Side-chain changes in a minibinder against GDP-mannose pyrophosphatase

The starting design was a 74-residue minibinder with three helices, modelled against GDP-mannose pyrophosphatase from Planctomycetota. All structures and binding outcomes here came from prediction, and none was measured.

Target sequence: MTEPSTETVYEGRFLRIDRRGAWEYAARTNARGGVAVIALHDDGRIVLVEQHRPPVDAFVVEPPAGLSGDTDDSESLLESARRELEEETGYTARAWQRLETAYASPGMTDEAITFFLARGLTKTGKGGGVDAENITVHEVPLDDLPRWLAARGGPIDMKLYAGLFAASAAIEDESSHEHHHD

Starting binder: MSESKRLYEIMRRVIKDDPLKDLSEEEAEEILAEIEEAIEENKGDREAQLQALIDIVHPGAILAQEKKEERERQ

The predicted pose of the binder on its target:
Amino acid sequence: MTEPSTETVYEGRFLRIDRRGAWEYAARTNARGGVAVIALHDDGRIVLVEQHRPPVDAFVVEPPAGLSGDTDDSESLLESARRELEEETGYTARAWQRLETAYASPGMTDEAITFFLARGLTKTGKGGGVDAENITVHEVPLDDLPRWLAARGGPIDMKLYAGLFAASAAIEDESSHEHHHD
Amino acid sequence: MSESKRLYEIMRRVIKDDPLKDLSEEEAEEILAEIEEAIEENKGDREAQLQALIDIVHPGAILAQEKKEERERQ
Repeated sequence: MTEPSTETVYEGRFLRIDRRGAWEYAARTNARGGVAVIALHDDGRIVLVEQHRPPVDAFVVEPPAGLSGDTDDSESLLESARRELEEETGYTARAWQRLETAYASPGMTDEAITFFLARGLTKTGKGGGVDAENITVHEVPLDDLPRWLAARGGPIDMKLYAGLFAASAAIEDESSHEHHHD
Repeated sequence: MSESKRLYEIMRRVIKDDPLKDLSEEEAEEILAEIEEAIEENKGDREAQLQALIDIVHPGAILAQEKKEERERQ
């Protein structure tokens, strides 16, 4: 037996609205998914970005993030994560770990986000985004992060919560494997 | 405190103190307790743990509700 077919009921330049059974949802026309980067300095700072998000008409604090496959279908998720980190923040990293993938809001969209942990950061570019993007880079000591966010008072993208969890789990797994010897 | 535990605790504080969630102390502790319960229920499955956390902090308002209501109104 087959699943309900998918029908496109609206298609714009960047998004379409699809229907599958009784569900209407947003899908991207030009990308396969998103990536988000938890970028940690060795000295305990986290690299975050702040940019205006038109759908919510506000400046939002987020981990560096972007789309994969939007202009080059051969770009891997890791390659997208590296590119987005450098474009938005000017950093490259010597150590990368792919973390989990999760759906952003499966009641409204099919978008999945794959998280990465990046360490060994080196500033190699200007950052600030591309084209008309106006991205502010914040480098915040992790121990101050809750106070810093609360004092700022503006919206926080949930990718920050999710990414912090995924990174904490990955670091815990590393500690377990350090005792693995032959 | 390990680096992993420190990072997890920072996440809890970020959720609790998020000014736009406007949570009372009691509401924040309830959300954090739900997250911890979901992590334990999905022990051994990091993707399920992550998805549950996202669903708790960013709840879907209309998951599957349309299907249930339409079927039950027959």

The binder's first and third helices lay against a largely hydrophobic patch around the target's Tyr161 and Phe165. The first helix also reached the target's Leu142, Leu145 and Pro146, while the third extended to the strand bearing the target's Glu100 and Ala102.

The first variant combined R46N and L50A in the third helix. Arg46 had formed a salt bridge with the target's Asp173, and Leu50 had nestled among the target's Glu100, Ala102, Phe115, Ala162 and Phe165. With both changes, predicted binding was greatly diminished, and the binder could not be placed reliably. Losing either the charge or the hydrophobic bulk could have been responsible.

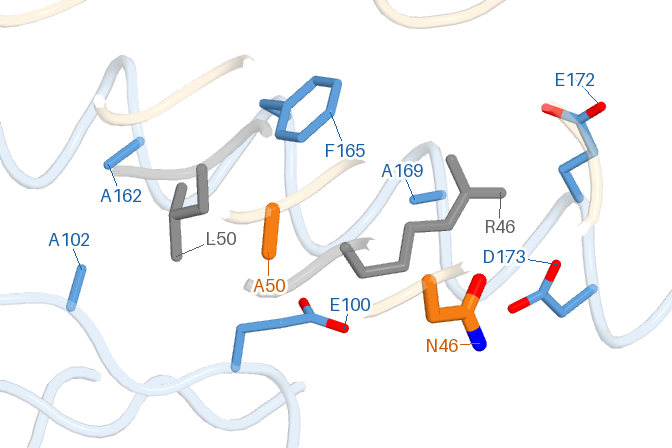
R46N and L50A overlaid on the earlier pose near the target's Glu100, Phe165 and Asp173, with old side chains gray, new ones orange and target residues blue. Throughout, dashed lines are the polar contacts of just the one model drawn; a bond that most other predictions lack is treated as absent in the text.

L53G removed a third-helix leucine that rested against the target's Tyr161 and Phe165. The modelled complex appeared far less stable than the running best, still the starting design, and had no dependable pose. Glycine probably left a gap beside the rings and loosened the helix.

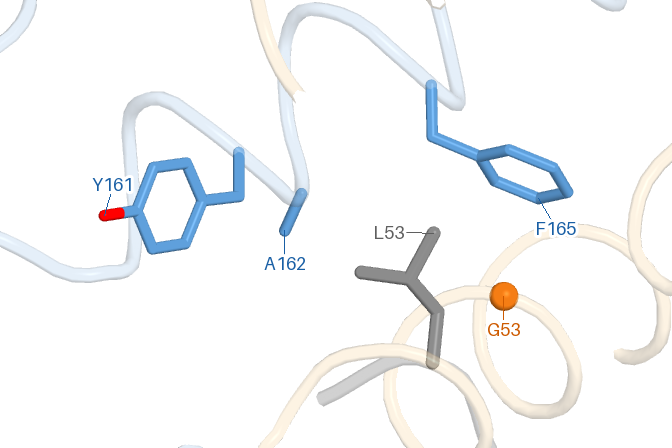
L53G beside the target's Tyr161, Ala162 and Phe165.

R6Y replaced a first-helix arginine that only grazed the target's Asp143. Against the running best, the prediction was far worse, with no trustworthy placement. So faint a contact did not explain so large a loss.

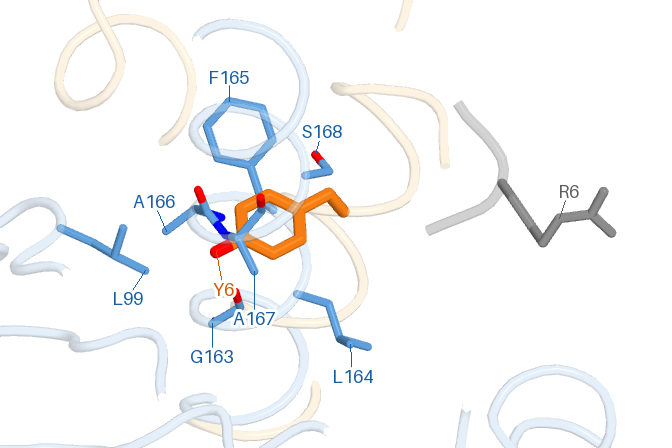
R6Y overlaid on the earlier pose, with the target's Leu164, Phe165 and Ser168.

M11F changed a first-helix methionine lying against the target's Tyr161, Leu164 and Phe165. The mutant was expected to bind less avidly than the running best. Phe11 kept the aromatic neighbors but lost Leu164, and the binder's Leu50 lost the target's Phe165. A rigid ring apparently fitted this space less well than flexible methionine.

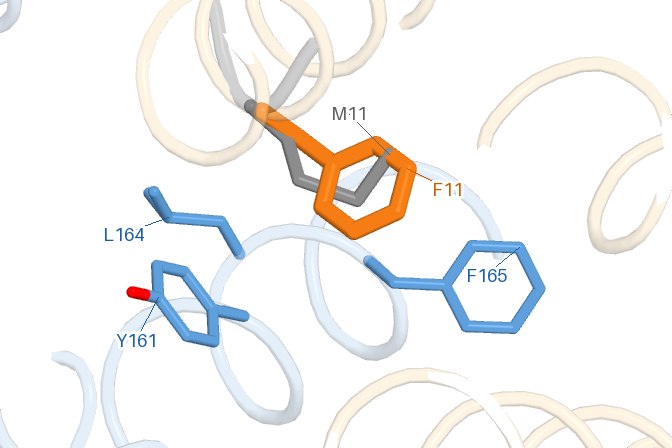
M11F among the target's Tyr161, Leu164 and Phe165.

Y8E altered a first-helix tyrosine that leaned on the target's Phe165. Introducing it lowered predicted binding sharply. Glu8 merely brushed the target's Ser168, and new hydrogen bonds from the binder's Ser4 and Arg46 did not compensate. A carboxylate was likely a poor substitute for a ring covering a hydrophobic surface.

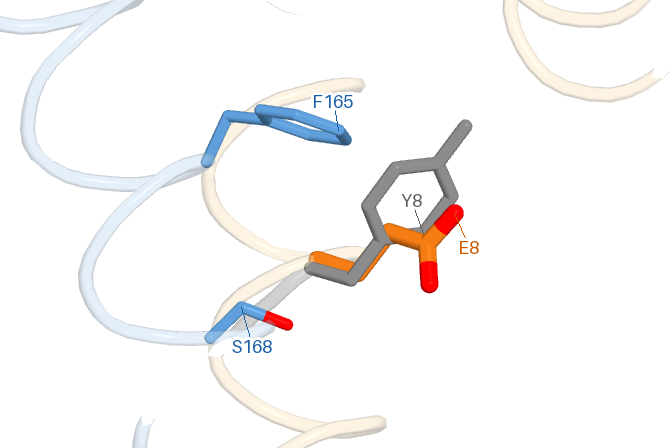
Y8E with the target's Phe165 and Ser168.

D17I came at the end of the first helix, where the aspartate skimmed the target's Pro146 and Ala150. The change was predicted to be roughly neutral for affinity and was not kept. Ile17 settled against the target's Leu149 and Ala150, suggesting that extra hydrophobic contact at this edge counted for little.

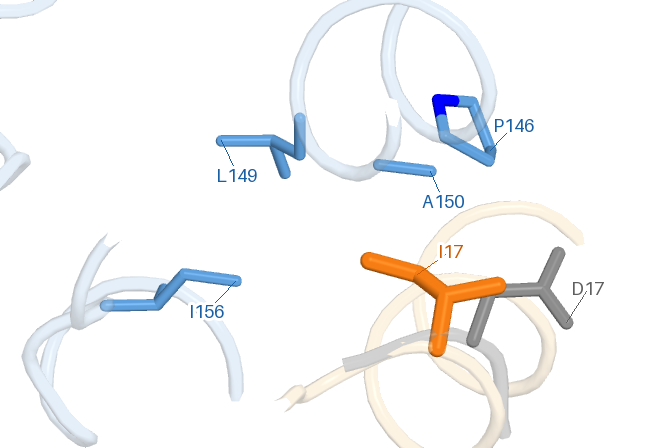
D17I near the target's Pro146, Leu149 and Ala150.

R13M and E66D were made together. Arg13, in the first helix, had rested on the target's Pro146, while Glu66, late in the third, had no lasting contact. In their presence, modelled binding appeared much weaker. The binder shifted, bringing Met13 to the target's Met108 and breaking the salt bridge from its Arg46 to the target's Asp173. Asp66 made no lasting contact either, and neither change could be blamed separately.

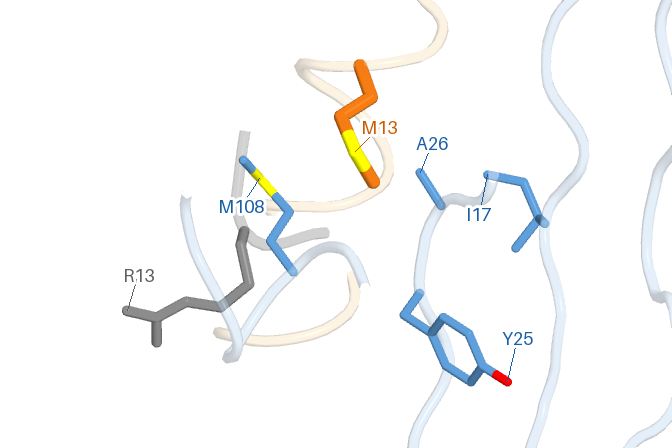
R13M, with the old binder overlaid on the new pose, near the target's Tyr25, Ala26 and Met108.

The next variant paired L50M with I54F. Leu50 had sat between the target's strands and its Phe165, and Ile54, a turn further on, against the target's Met158 and Ala162. Carrying both, the complex was computed to be far less stable than the running best, and its arrangement was uncertain. The longer chain or the bulkier ring may have crowded a close fit around Ala162.

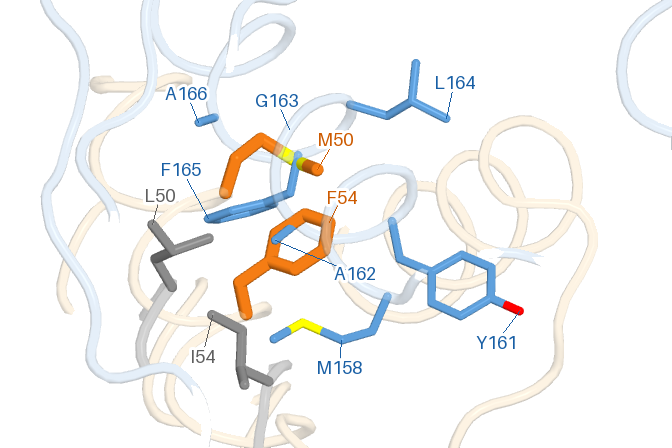
L50M and I54F overlaid on the earlier pose, with the target's Met158, Ala162 and Phe165.

I62H changed a third-helix residue in glancing contact with the target's Trp23 and Gly107. The prediction was about equivalent to the running best, which was retained. His62 found no steady partner, although the binder's Lys68 now met the target's Trp23. The position seemed peripheral.

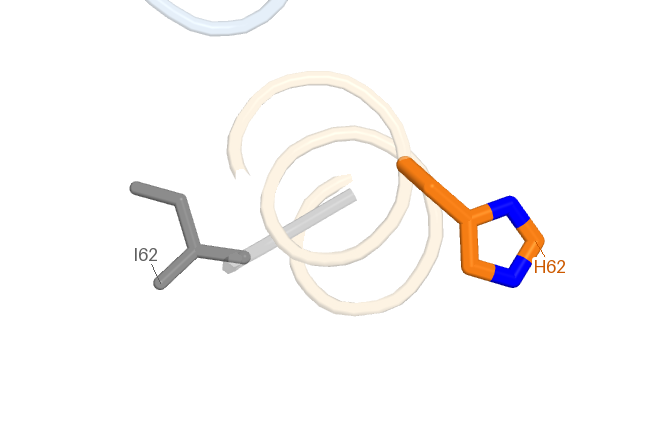
I62H, with the old binder overlaid on the new pose and no target residue near enough to draw.

R46A, made alone, removed the arginine that lay along the target's Glu100 and Ala169 and paired with Asp173. This mutant was expected to bind far less avidly than the running best, and no reliable pose emerged. With the position now isolated, a long, positive side chain appeared important beside these acidic residues. Its loss might have sufficed to undo the first variant too.

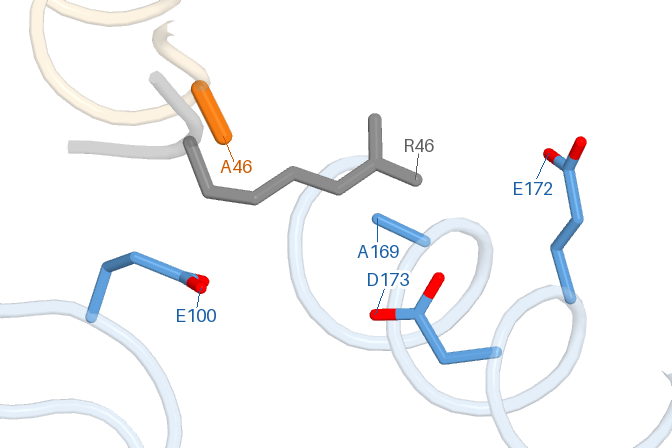
R46A overlaid on the earlier pose near the target's Glu100, Glu172 and Asp173.

I10E was combined with R46S. Ile10, in the first helix, had fitted against the target's Leu142, Leu145 and Pro146, and Arg46 had supplied the bridge to the target's Asp173. Introducing the pair cut predicted binding severely and left the placement unresolved. A charge would plausibly suit that hydrophobic patch poorly, but losing the arginine could have explained the result alone.

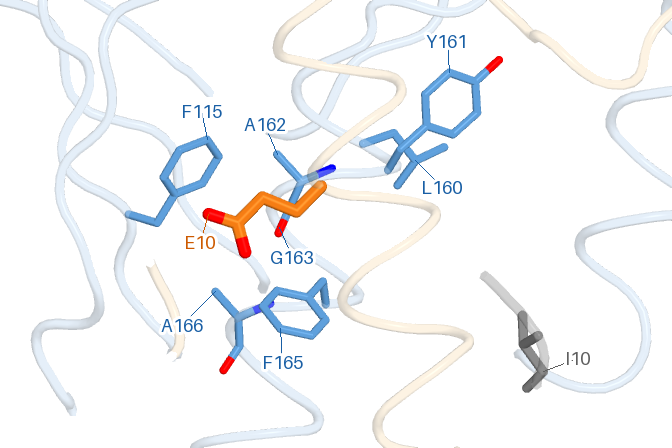
I10E overlaid on the earlier pose, with the target's Phe115, Tyr161 and Phe165.

Q49Y and H58W put large rings on the third helix, where Gln49 had touched the target's Phe165 and His58 its Met158. The pair was predicted to be strongly affinity-reducing, and the model gave no convincing complex. Crowding was a possible cause, though at which position remained unknown.

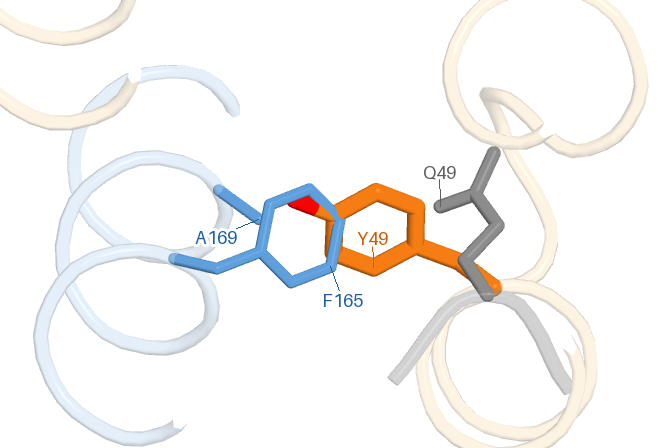
Q49Y overlaid on the earlier pose beside the target's Phe165 and Ala169.

A64I enlarged a third-helix residue with no persistent target contact. In its presence, predicted binding appeared essentially unaffected, and it was not kept. Ile64 also stayed clear of the target, which probably explained the indifference, despite a few new polar contacts elsewhere.

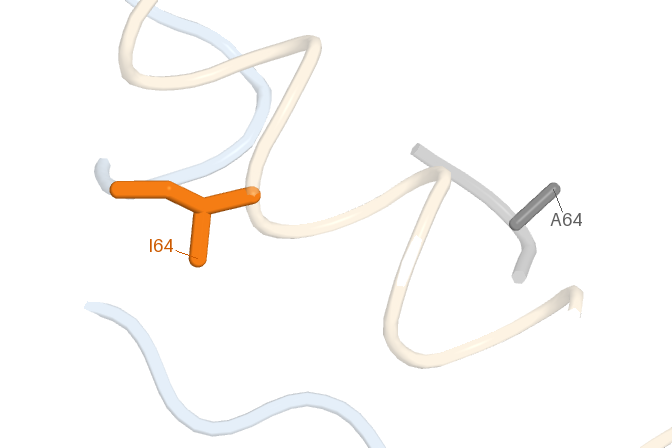
A64I, with the old binder overlaid on the new pose and no target residue within drawing range.

D18N was paired with E66A. Asp18, in the loop after the first helix, had hydrogen-bonded to the target's Tyr161, while Glu66 had no steady partner. Carrying these changes, the modelled complex appeared more stable, and the variant became the running best. Asn18 gave up that bond and lay against the target's Leu149 and Ile156, while Ala66 remained out of contact. The binder's Pro19 moved onto the target's Tyr161, and its Arg46 added a salt bridge to the target's Glu172. A neutral amide may have suited the hydrophobic surroundings better, but the credit could not be divided between the changes.

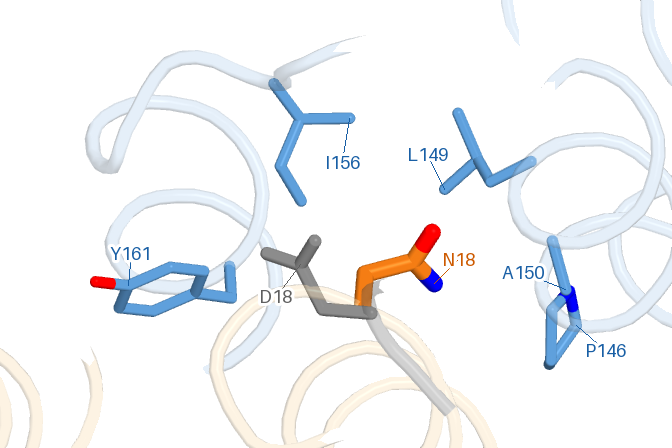
D18N with the target's Leu149, Ile156 and Tyr161.

H58R was made on this new background, in which His58 no longer held a steady target contact. The prediction was better than the running best, and the change was carried forward. Arg58 lay against the target's Ser105 and hydrogen-bonded to it and to the backbone of Ala104. Its length and polar tip probably let it engage this loop in a way that histidine, or the tryptophan tried earlier alongside Q49Y, could not.

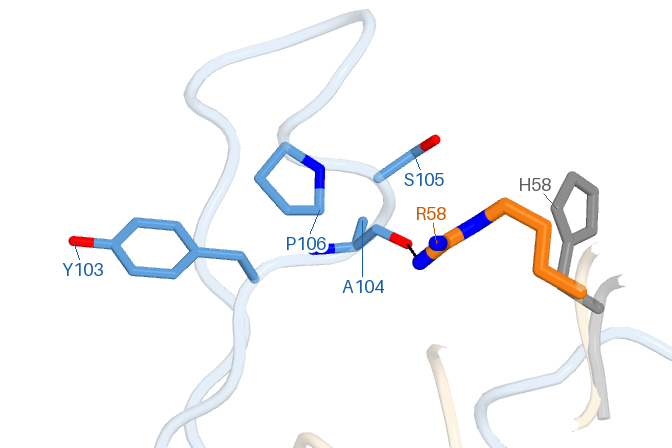
H58R beside the target's Ala104, Ser105 and Pro106.

P19V changed the loop proline that now sat against the target's Ile156 and Tyr161. The mutant was expected to bind about as well as the running best and was set aside. Val19 retained only Tyr161. The binder's Asn18 gained a hydrogen bond to the backbone of the target's Pro146, while Arg58 lost its bond to the target's Ser105, so gains and losses may have balanced.

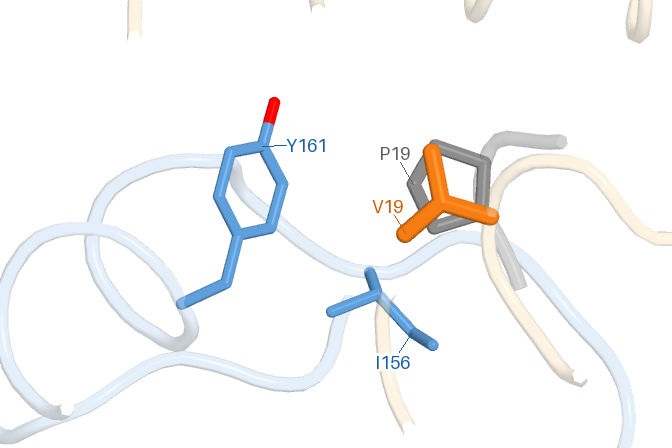
P19V near the target's Ile156 and Tyr161.

S4D and V14I both fell in the first helix. Ser4 had hydrogen-bonded to the backbone of the target's Ser168 and touched Ile171 and Glu172, and Val14 had rested on the target's Leu145, Pro146 and Leu149. Introducing them lowered predicted binding greatly. Asp4 lost the hydrogen bond and put a negative charge near Glu172, while Ile14 kept valine's contacts and added the target's Tyr161. The binder's Arg46 traded its bridges to the target's Glu172 and Asp173 for one to Glu100. Charge repulsion was a likely cause, although the larger isoleucine could not be excluded.

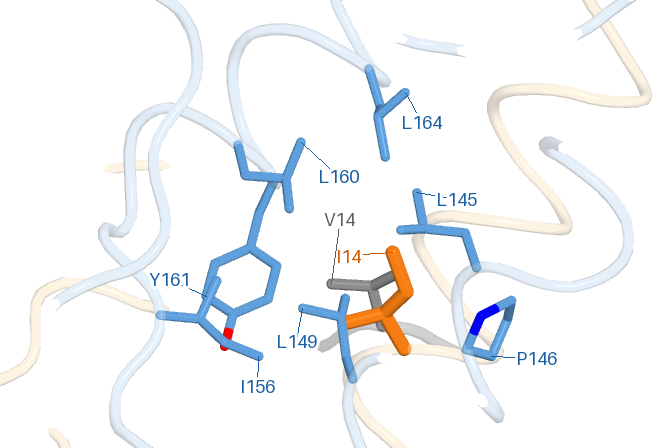
V14I among the target's Leu145, Pro146, Leu149 and Tyr161.

V57I lengthened a third-helix valine that touched the target's Tyr161. The change was predicted to be affinity-reducing. Ile57 kept that contact and the binder's Val14 gained it, but Leu53 lost it, and Pro19 parted from the target's Ile156. The extra carbon seemed to disturb an already snug cluster.

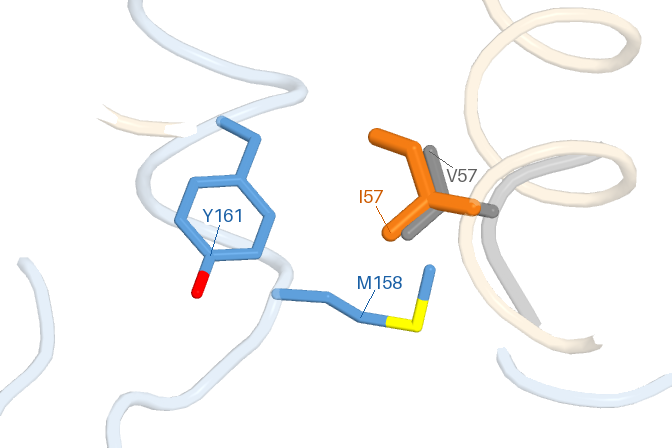
V57I with the target's Met158 and Tyr161.

The best design overall carried D18N, E66A and H58R. It was predicted to bind far better than the start, with a confidently modelled interface.

Final binder: MSESKRLYEIMRRVIKDNPLKDLSEEEAEEILAEIEEAIEENKGDREAQLQALIDIVRPGAILAQAKKEERERQ

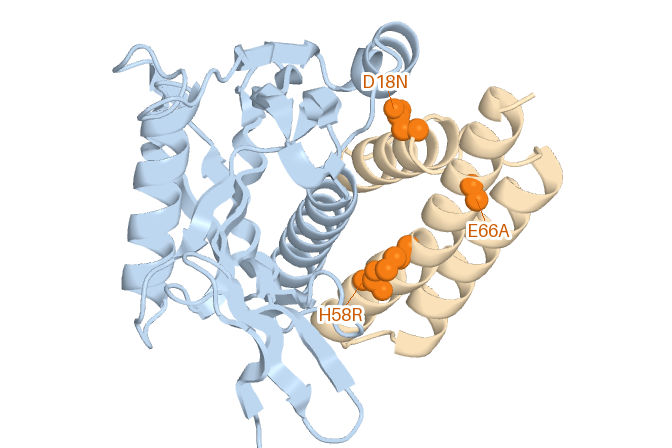
The final complex, with the target pale blue, the binder pale orange and side chains that differ from the start as orange spheres.

For this target, the predictions favored a closely fitted hydrophobic center around its Tyr161 and Phe165. On the binder, that meant an aromatic ring at position 8, flexible methionine at 11, leucine at 53 and compact valine at 57. The binder's Ile10, Val14, Leu50 and Ile54 completed the surface, though they were only changed in pairs.

At the edges, the predictions favored binder arginines at 46, facing the target's Glu172 and Asp173, and at 58, reaching its Ala104 and Ser105. Neutral asparagine at 18, together with alanine at 66, was also preferred, as was keeping Arg6, for unclear reasons. Binder positions 17, 19, 62 and 64 tolerated the substitutions tried. The predictions argued against adding bulk to the center or hollowing it out, shortening Arg46, and placing acidic side chains beside the target's Phe165 or, less certainly, its Glu172.